# Residue replacements in a nanobody against Selenoprotein W-related protein

The target is Selenoprotein W-related protein.

Target sequence: MTTKIKIKYCVPCGYLAKAEEFKKALEEKGGEVELVEGDRGVFDVWVNDKLVFSKHEQGRYPEIEEITSKLP

Starting nanobody (VHH), numbered sequentially along the chain: QVQLVESGGGSVQAGGSLRLSCAASGSTDSLYSLGWFRQAPGKEREGVAALIRVYNTTYYANSVKGRFTVSLDNAKNTVYLQMNSLKPEDTALYYCAATESDYAYWDIAEDYDYWGQGTQVTVSA

Structure prediction before any mutation:
Amino acid sequence: MTTKIKIKYCVPCGYLAKAEEFKKALEEKGGEVELVEGDRGVFDVWVNDKLVFSKHEQGRYPEIEEITSKLP
Amino acid sequence: QVQLVESGGGSVQAGGSLRLSCAASGSTDSLYSLGWFRQAPGKEREGVAALIRVYNTTYYANSVKGRFTVSLDNAKNTVYLQMNSLKPEDTALYYCAATESDYAYWDIAEDYDYWGQGTQVTVSA
């Protein structure tokens, strides 16, 4: 069973480097990662269609461990 | 507060090169993005190039890709714009800009907090 991960992020805000960092780390843990463009200020992470982190809600980027701890 | 001072503008023939400099001073540690905008007479100000300081990630307008390079010297707090293969349509007043906001779009002038006074670049045919 492959864990599906979606990272929605603001491309023109400069978040690509962060999104790619997370994609690489999560793929190393066996996840299937999709990067999707989001609106201004967005950095949202979904694991198996469930939102597990939102930059708008938390006021910060996630730590990678906050996402990996939520993998099945 | 941040102050930005541009230099390096001038006149050059088409095909030539110029290097613009933008020295940043003040509370520069909080800056997220630094970039270059330009405004030609009768036109709106447009984004040219920008750099995300933490990641050294760069953005370019399509009209300058492959010809212009933005870079940052952290030791001098100076951002550069190397402009090669210049064309008459590059003629404009070039502005350095910076923002502390990580939600700012790299090419939207209204998202930038700090501005220099501009340096003129003139490219003759």

All structures and binding effects described here are computed, and none is measured.

## 1. Mutant Y32F

Binder Y32, in CDR1, hydrogen-bonds to the backbone of target C13. Summary for Y32F: a large predicted setback against the starting design.

The mutant cannot be placed reliably on the target. Phenylalanine keeps the ring and lacks only the hydroxyl, which suggests that the bond to C13 helps anchor the binder.

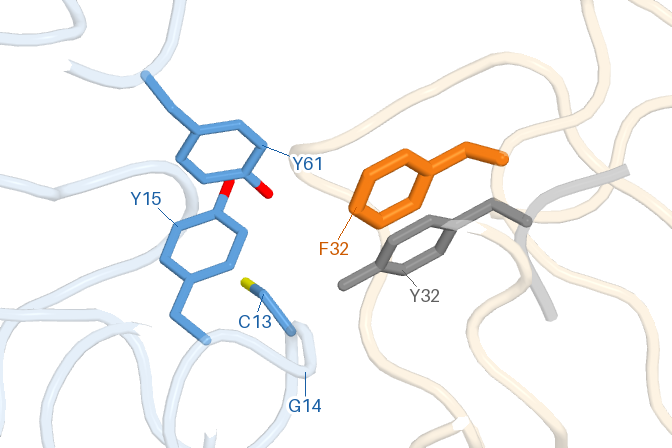
Y32F beside target C13, G14, Y15 and Y61, with the old side chain gray, the new one orange and target residues blue. Throughout, dashed lines are the polar contacts of just the one model drawn; the text counts only contacts that most of the models share.

## 2. Mutant A104G

Binder A104, in CDR3, only grazes target P12, C13 and R40. Against the target, the A104G mutant is predicted to perform worse than the starting design.

No dependable bound arrangement emerges. Glycine removes the methyl group and frees the backbone, so the loop may hold its binding shape less well.

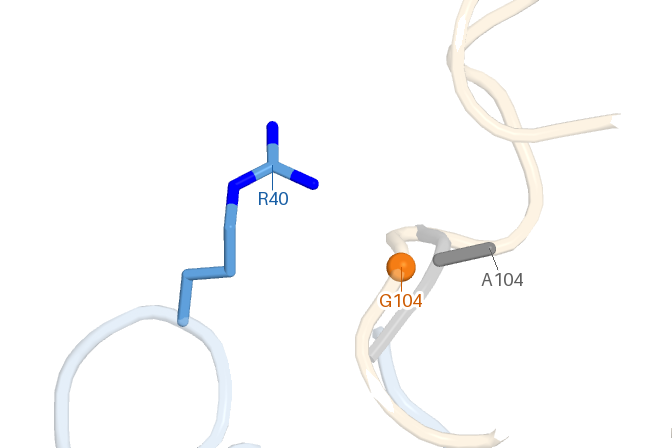
A104G shown with target R40.

## 3. Mutant A104P

Proline replaces the same binder alanine, with its faint contacts to target P12, C13 and R40. A104P is a large predicted loss for binding.

The binder's position on the target is again uncertain. Proline restricts the backbone, removes its amide hydrogen and adds bulk, any of which could distort this part of CDR3.

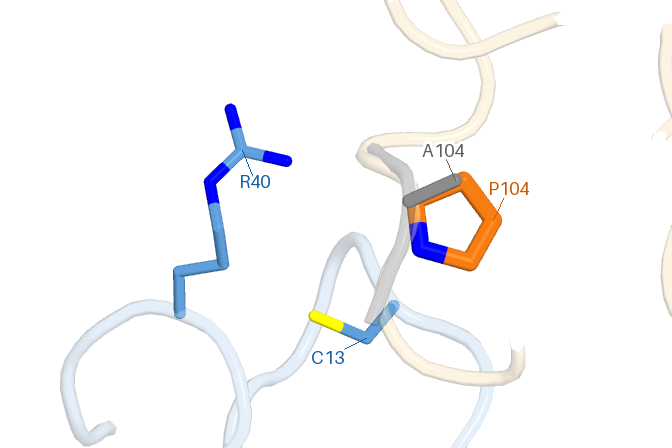
A104P shown with target C13 and R40.

## 4. Mutant Y105P

Binder Y105, in CDR3, rests against target C10, P12, C13 and R40 and hydrogen-bonds to the R40 backbone. Carrying Y105P, the binder is predicted to be greatly impaired relative to the starting design, which remains the best design so far.

The mutant yields no trustworthy complex. Proline probably cannot cover the target loops as the aromatic ring does, and it may also bend CDR3.

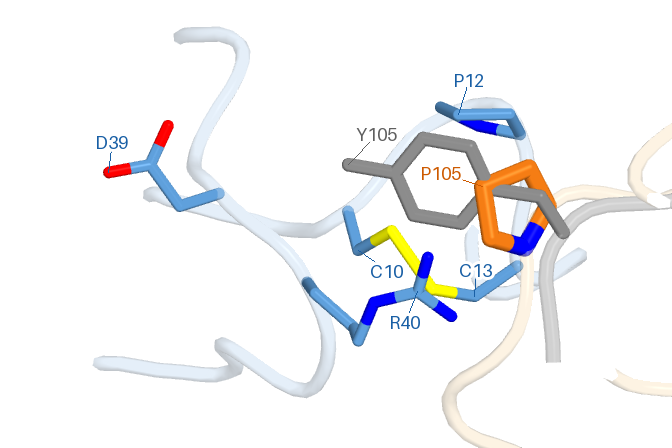
Y105P laid onto the earlier design's pose, with target C10, P12, C13, D39 and R40.

## 5. Mutant Y55F

Binder Y55, in CDR2, lies against A17 and K18 in a target helix. Summary for Y55F: a predicted improvement, and the replacement is carried forward.

F55 keeps those contacts and also reaches target G14, Y15 and Y61, while binder D102 gains a hydrogen bond to target Y61. Without a hydroxyl that needs water or a polar partner, the ring can probably settle more fully into this patch.

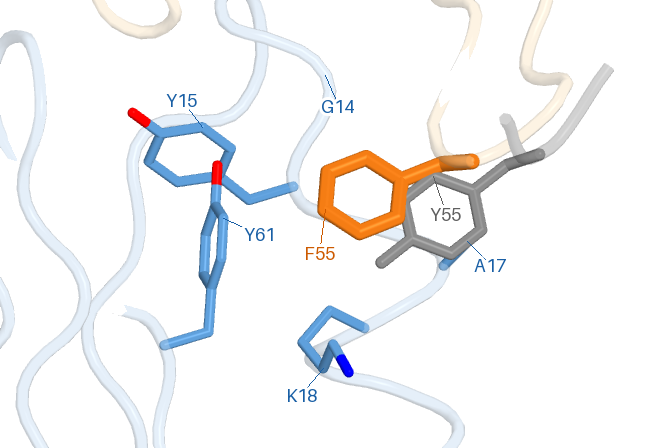
Y55F among target G14, Y15, A17, K18 and Y61.

## 6. Mutant Y103E

Binder Y103, in CDR3, leans on target R40 and hydrogen-bonds to it through its own backbone. Against the target, the Y103E mutant is predicted to perform better than the best design so far, so E103 joins F55.

E103 keeps the backbone bond and now packs against target G41 instead of R40. A negative side chain may suit the surroundings, which include target R40 and K55, although no salt bridge from E103 appears.

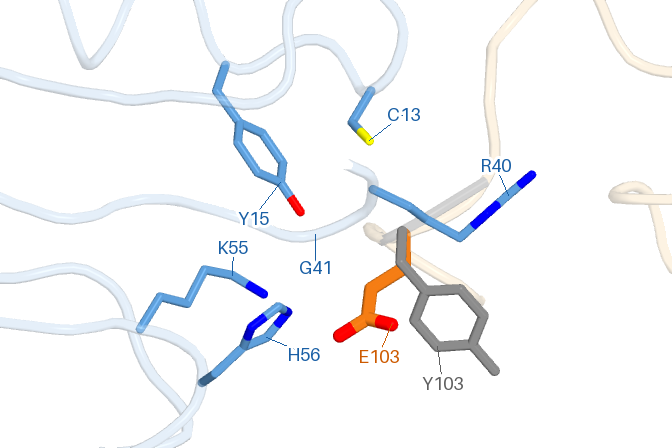
Y103E with target C13, Y15, R40, G41, K55 and H56.

## 7. Mutant Y59F

Binder Y59, in CDR2, hydrogen-bonds to the backbone of target V11 and G14 and sits against G14. Y59F is a predicted gain for binding and is kept alongside Y55F+Y103E.

F59 gives up the hydrogen bonds and contacts target P12 and G14, while binder I52 loses its packing against G14. The hydroxyl's bonds may not repay the cost of stripping away its water, or they may hold the binder in a less favorable position.

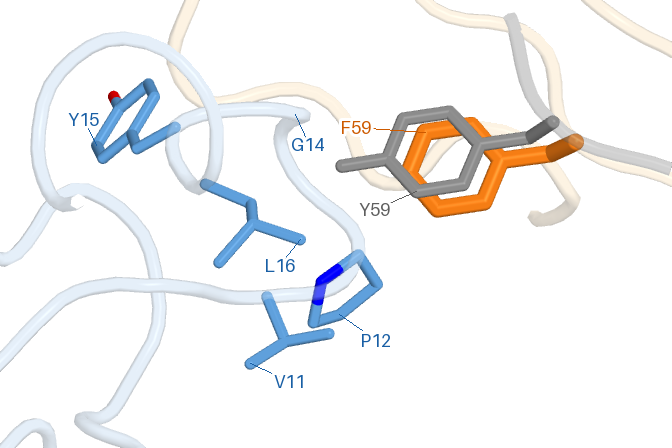
Y59F next to target V11, P12, G14, Y15 and L16.

## 8. Mutant Y105D

Aspartate replaces binder Y105, which covers target C10, P12, C13 and R40 and bonds to the R40 backbone. Carrying Y105D, the binder is expected to bind far less well than the best design so far.

D105 forms a salt bridge with target R40, but packs only against P12 and lies near the negative D39. Binder F59 picks up target V11, whereas binder F55 and D102 lose target Y61, and binder E103 loses its backbone bond to R40. Loss of the ring and charge repulsion probably outweigh the salt bridge.

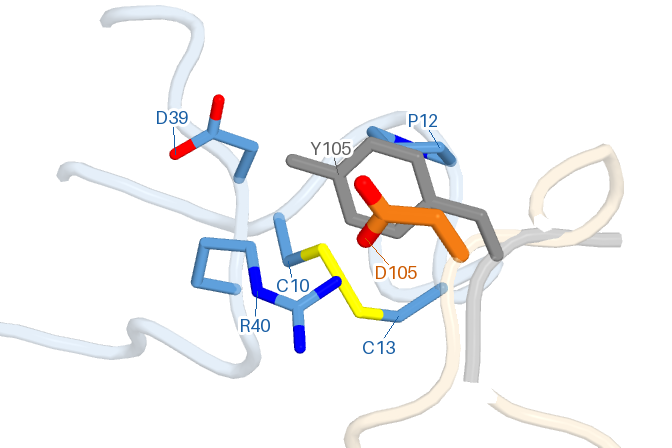
Y105D with target C10, P12, C13, D39 and R40.

## 9. Mutant A104S

Serine adds a hydroxyl to binder A104, which brushes target P12, C13 and R40. Summary for A104S: a neutral change in predicted binding, and alanine stays.

S104 makes the same faint contacts. Serine seems small enough to fit here without loosening the backbone as glycine might.

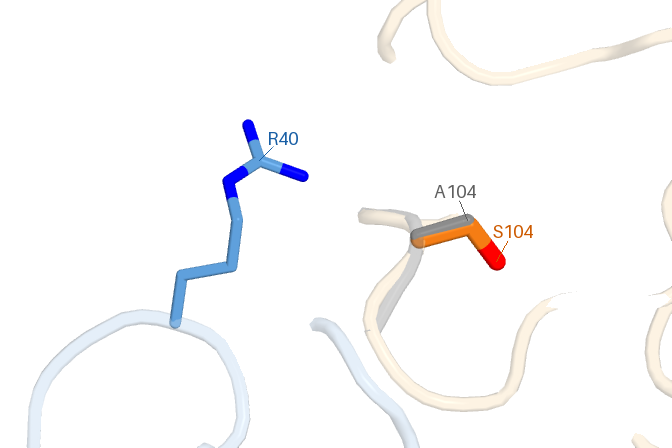
A104S beside target R40.

## 10. Mutant A104Q

Glutamine puts a longer polar side chain in place of binder A104, at the edge of target P12, C13 and R40. Against the target, the A104Q mutant is predicted to perform far worse than the best design so far.

Q104 touches the same residues just as lightly, so the contacts do not explain the drop. One possibility is that the loop has no room for a long side chain in its bound shape.

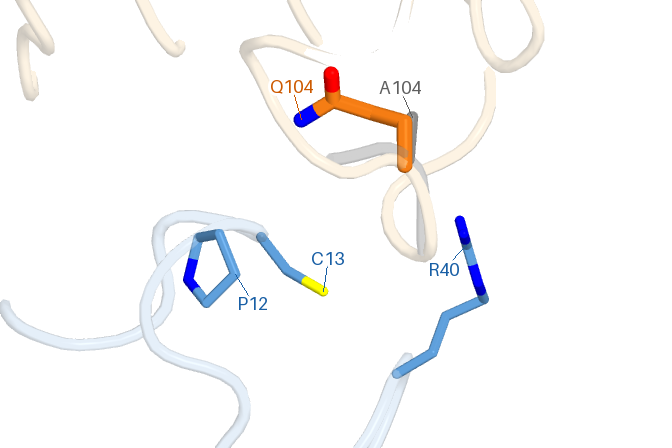
A104Q beside target P12, C13 and R40.

## 11. Mutant Y105K

Lysine takes the place of binder Y105, with its ring against target C10, P12, C13 and R40 and its bond to the R40 backbone. Y105K is a predicted loss for binding.

K105 still lies along target P12 and R40, but loses C10, C13 and the hydrogen bond, and brings a positive charge close to R40. Its aliphatic stem probably replaces only part of the ring's packing, with repulsion adding to the cost.

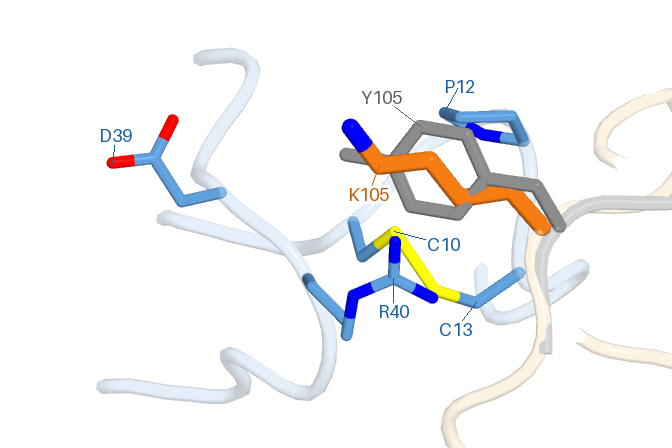
Y105K among target C10, P12, C13, D39 and R40.

## 12. Mutant Y105F

This replacement removes only the hydroxyl of binder Y105, the residue that bonds to the target R40 backbone and contacts C10, P12, C13 and R40. Carrying Y105F, the binder is about unchanged in predicted binding, and the best design so far keeps tyrosine.

F105 retains all the packing without the hydrogen bond. Set beside proline, aspartate and lysine, this points to the aromatic ring as the important feature.

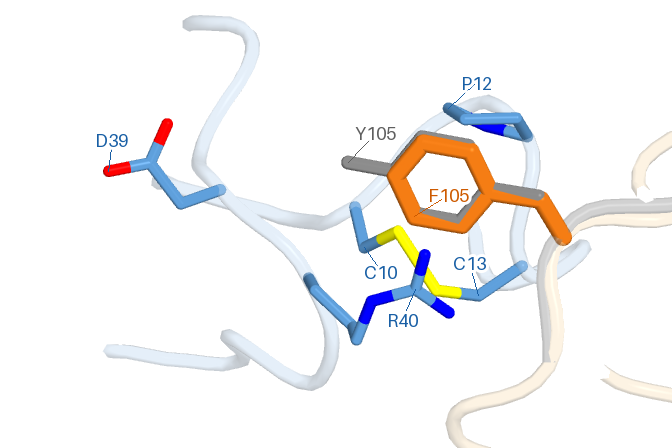
Y105F next to target C10, P12, C13, D39 and R40.

## 13. Mutant I52L

In the best design so far, binder I52 in CDR2 makes only glancing contact with target C13 and G14. Summary for I52L: a predicted setback.

L52 packs against target G14, so lost contact does not account for the result. Moving the side chain's branch point may crowd that spot or disturb the way CDR2 packs internally.

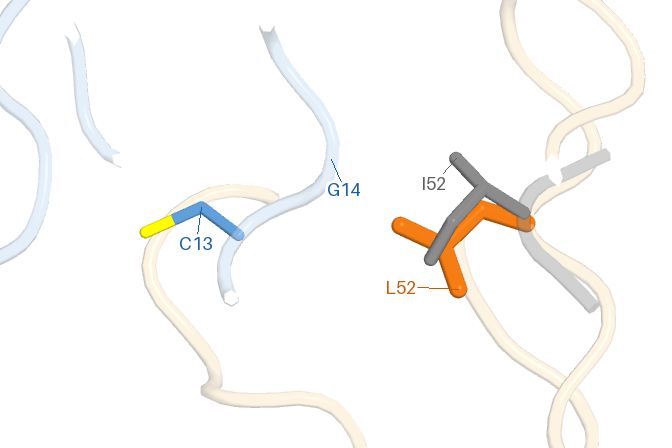
I52L beside target C13 and G14.

## 14. Mutant A104T

Threonine introduces a branched side chain at binder A104, which skims target P12, C13 and R40. Against the target, the A104T mutant is predicted to do worse than the best design so far.

The light contacts are unchanged and offer no explanation. With serine tolerated, threonine worse and glutamine far worse, a limit on size is the likeliest reading.

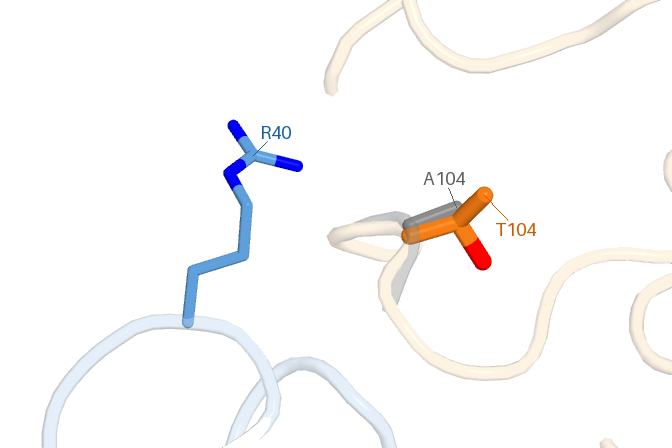
A104T next to target R40.

## 15. Mutant D102P

Binder D102, in CDR3, forms a salt bridge with target K55, a hydrogen bond to target Y61 and, through its own backbone, another to target Y15. D102P is a loss for computed binding.

P102 retains only the backbone bond to Y15. The missing carboxylate interactions are the likely cause, though proline's rigidity could contribute.

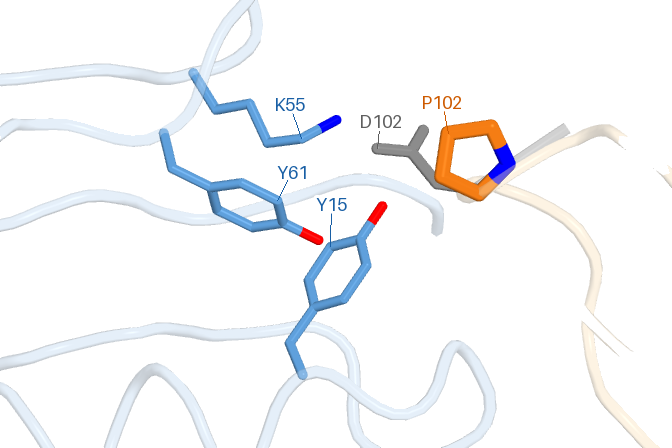
D102P with target Y15, K55 and Y61.

## 16. Mutant F55E

Binder F55 spreads across target G14, Y15, A17, K18 and Y61. Carrying F55E, the binder is impaired in predicted binding relative to the best design so far.

E55 contacts only target A17 and forms no salt bridge with K18. Binder D102 loses its bond to target Y61, while binder I52 regains target G14. Despite the nearby lysine, this patch appears to prefer a nonpolar ring to a negative charge.

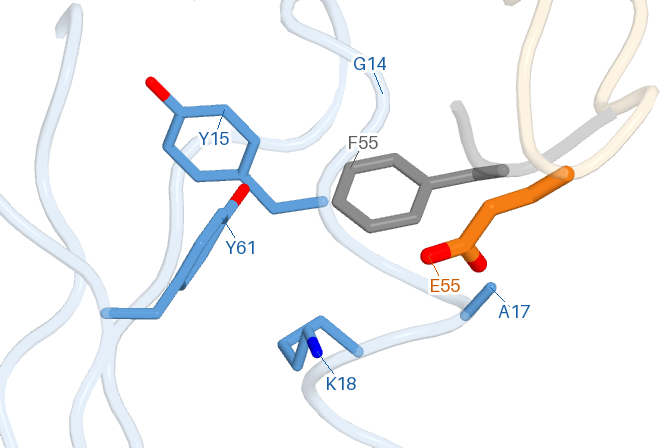
F55E among target G14, Y15, A17, K18 and Y61.

## 17. Mutant F55Y

The starting tyrosine returns in place of binder F55, which contacts target G14, Y15, A17, K18 and Y61. Summary for F55Y: a setback in modelled binding.

Y55 falls back to target A17 and K18. Binder D102 again loses target Y61, and binder I52 again meets target G14. The preference for phenylalanine thus holds with E103 and F59 present, supporting the idea that the hydroxyl keeps the ring from seating fully.

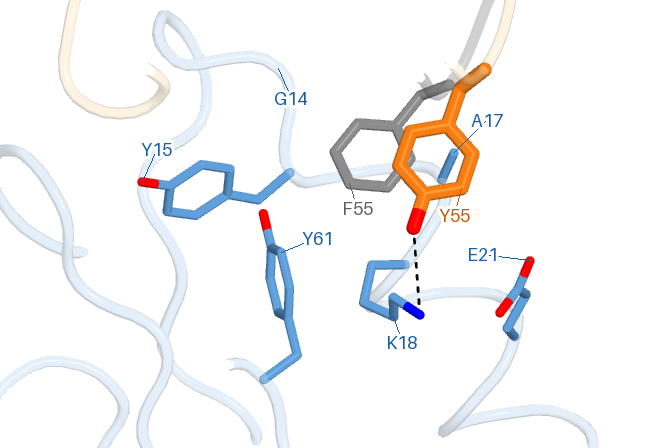
F55Y with target G14, Y15, A17, K18, E21 and Y61.

## 18. Mutant F59V

Valine shortens binder F59, whose ring rests on target P12 and G14. Against the target, the F59V mutant is predicted to perform on par with the best design so far, and phenylalanine stays.

V59 has no persistent target contact. Binder I52 regains target G14, and binder Y105 loses its bond to the target R40 backbone. The ring at 59 seems dispensable, so the gain from Y59F probably owes more to removing the hydroxyl than to new packing.

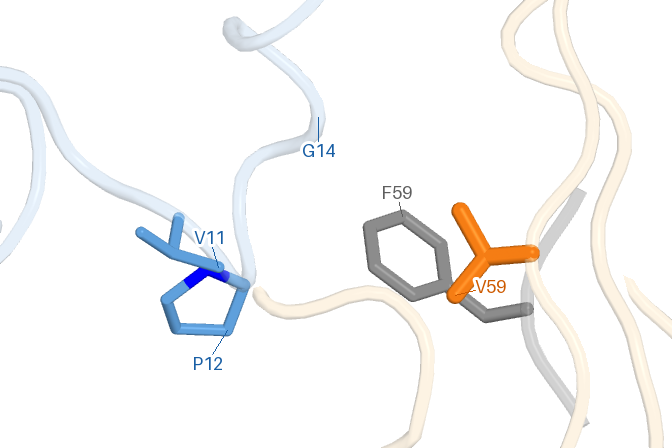
F59V beside target V11, P12 and G14.

## The final design

The best design overall is Y55F+Y59F+Y103E. It is predicted to bind far better than the starting design, and its interface is modelled with confidence.

Final sequence: QVQLVESGGGSVQAGGSLRLSCAASGSTDSLYSLGWFRQAPGKEREGVAALIRVFNTTFYANSVKGRFTVSLDNAKNTVYLQMNSLKPEDTALYYCAATESDEAYWDIAEDYDYWGQGTQVTVSA

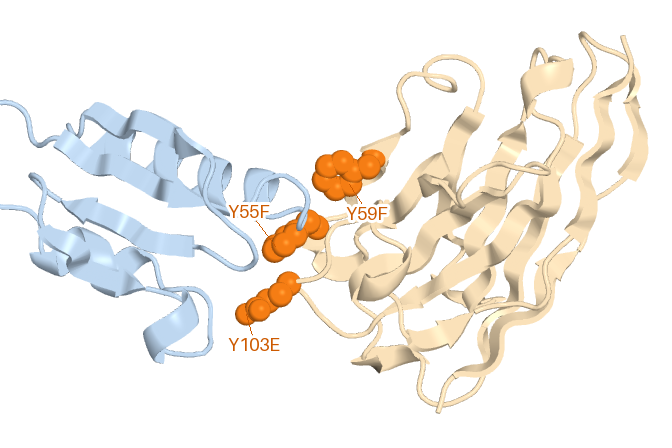
The whole final complex, with the target pale blue, the binder pale orange and the side chains of Y55F+Y59F+Y103E as orange spheres.

## What this target wants from a binder

The predictions favor a binder that grips the target loops at C10 to G14 and around R40. Binder position 105 needs an aromatic ring across them, either tyrosine or phenylalanine. Position 32 favors tyrosine, whose hydroxyl reaches the target C13 backbone. Binder W106 packs against target P12 and shares a backbone hydrogen bond with it, and binder D111 pairs with target R40, but neither is tested by replacement.

Against the target helix, binder position 55 does best with phenylalanine. In CDR3, the predictions favor aspartate at 102, facing target K55 and Y61, and glutamate over tyrosine at 103. Binder position 59 accepts nonpolar phenylalanine or valine, 52 prefers isoleucine to leucine, and 104 needs a small residue, alanine or serine, despite its slight contact with the target.

On the binder, the predictions argue against phenylalanine at 32, tyrosine at 55 or 59, glutamate at 55, and aspartate or lysine at 105. They also disfavor glycine or larger side chains at 104, and proline at 102, 104 or 105.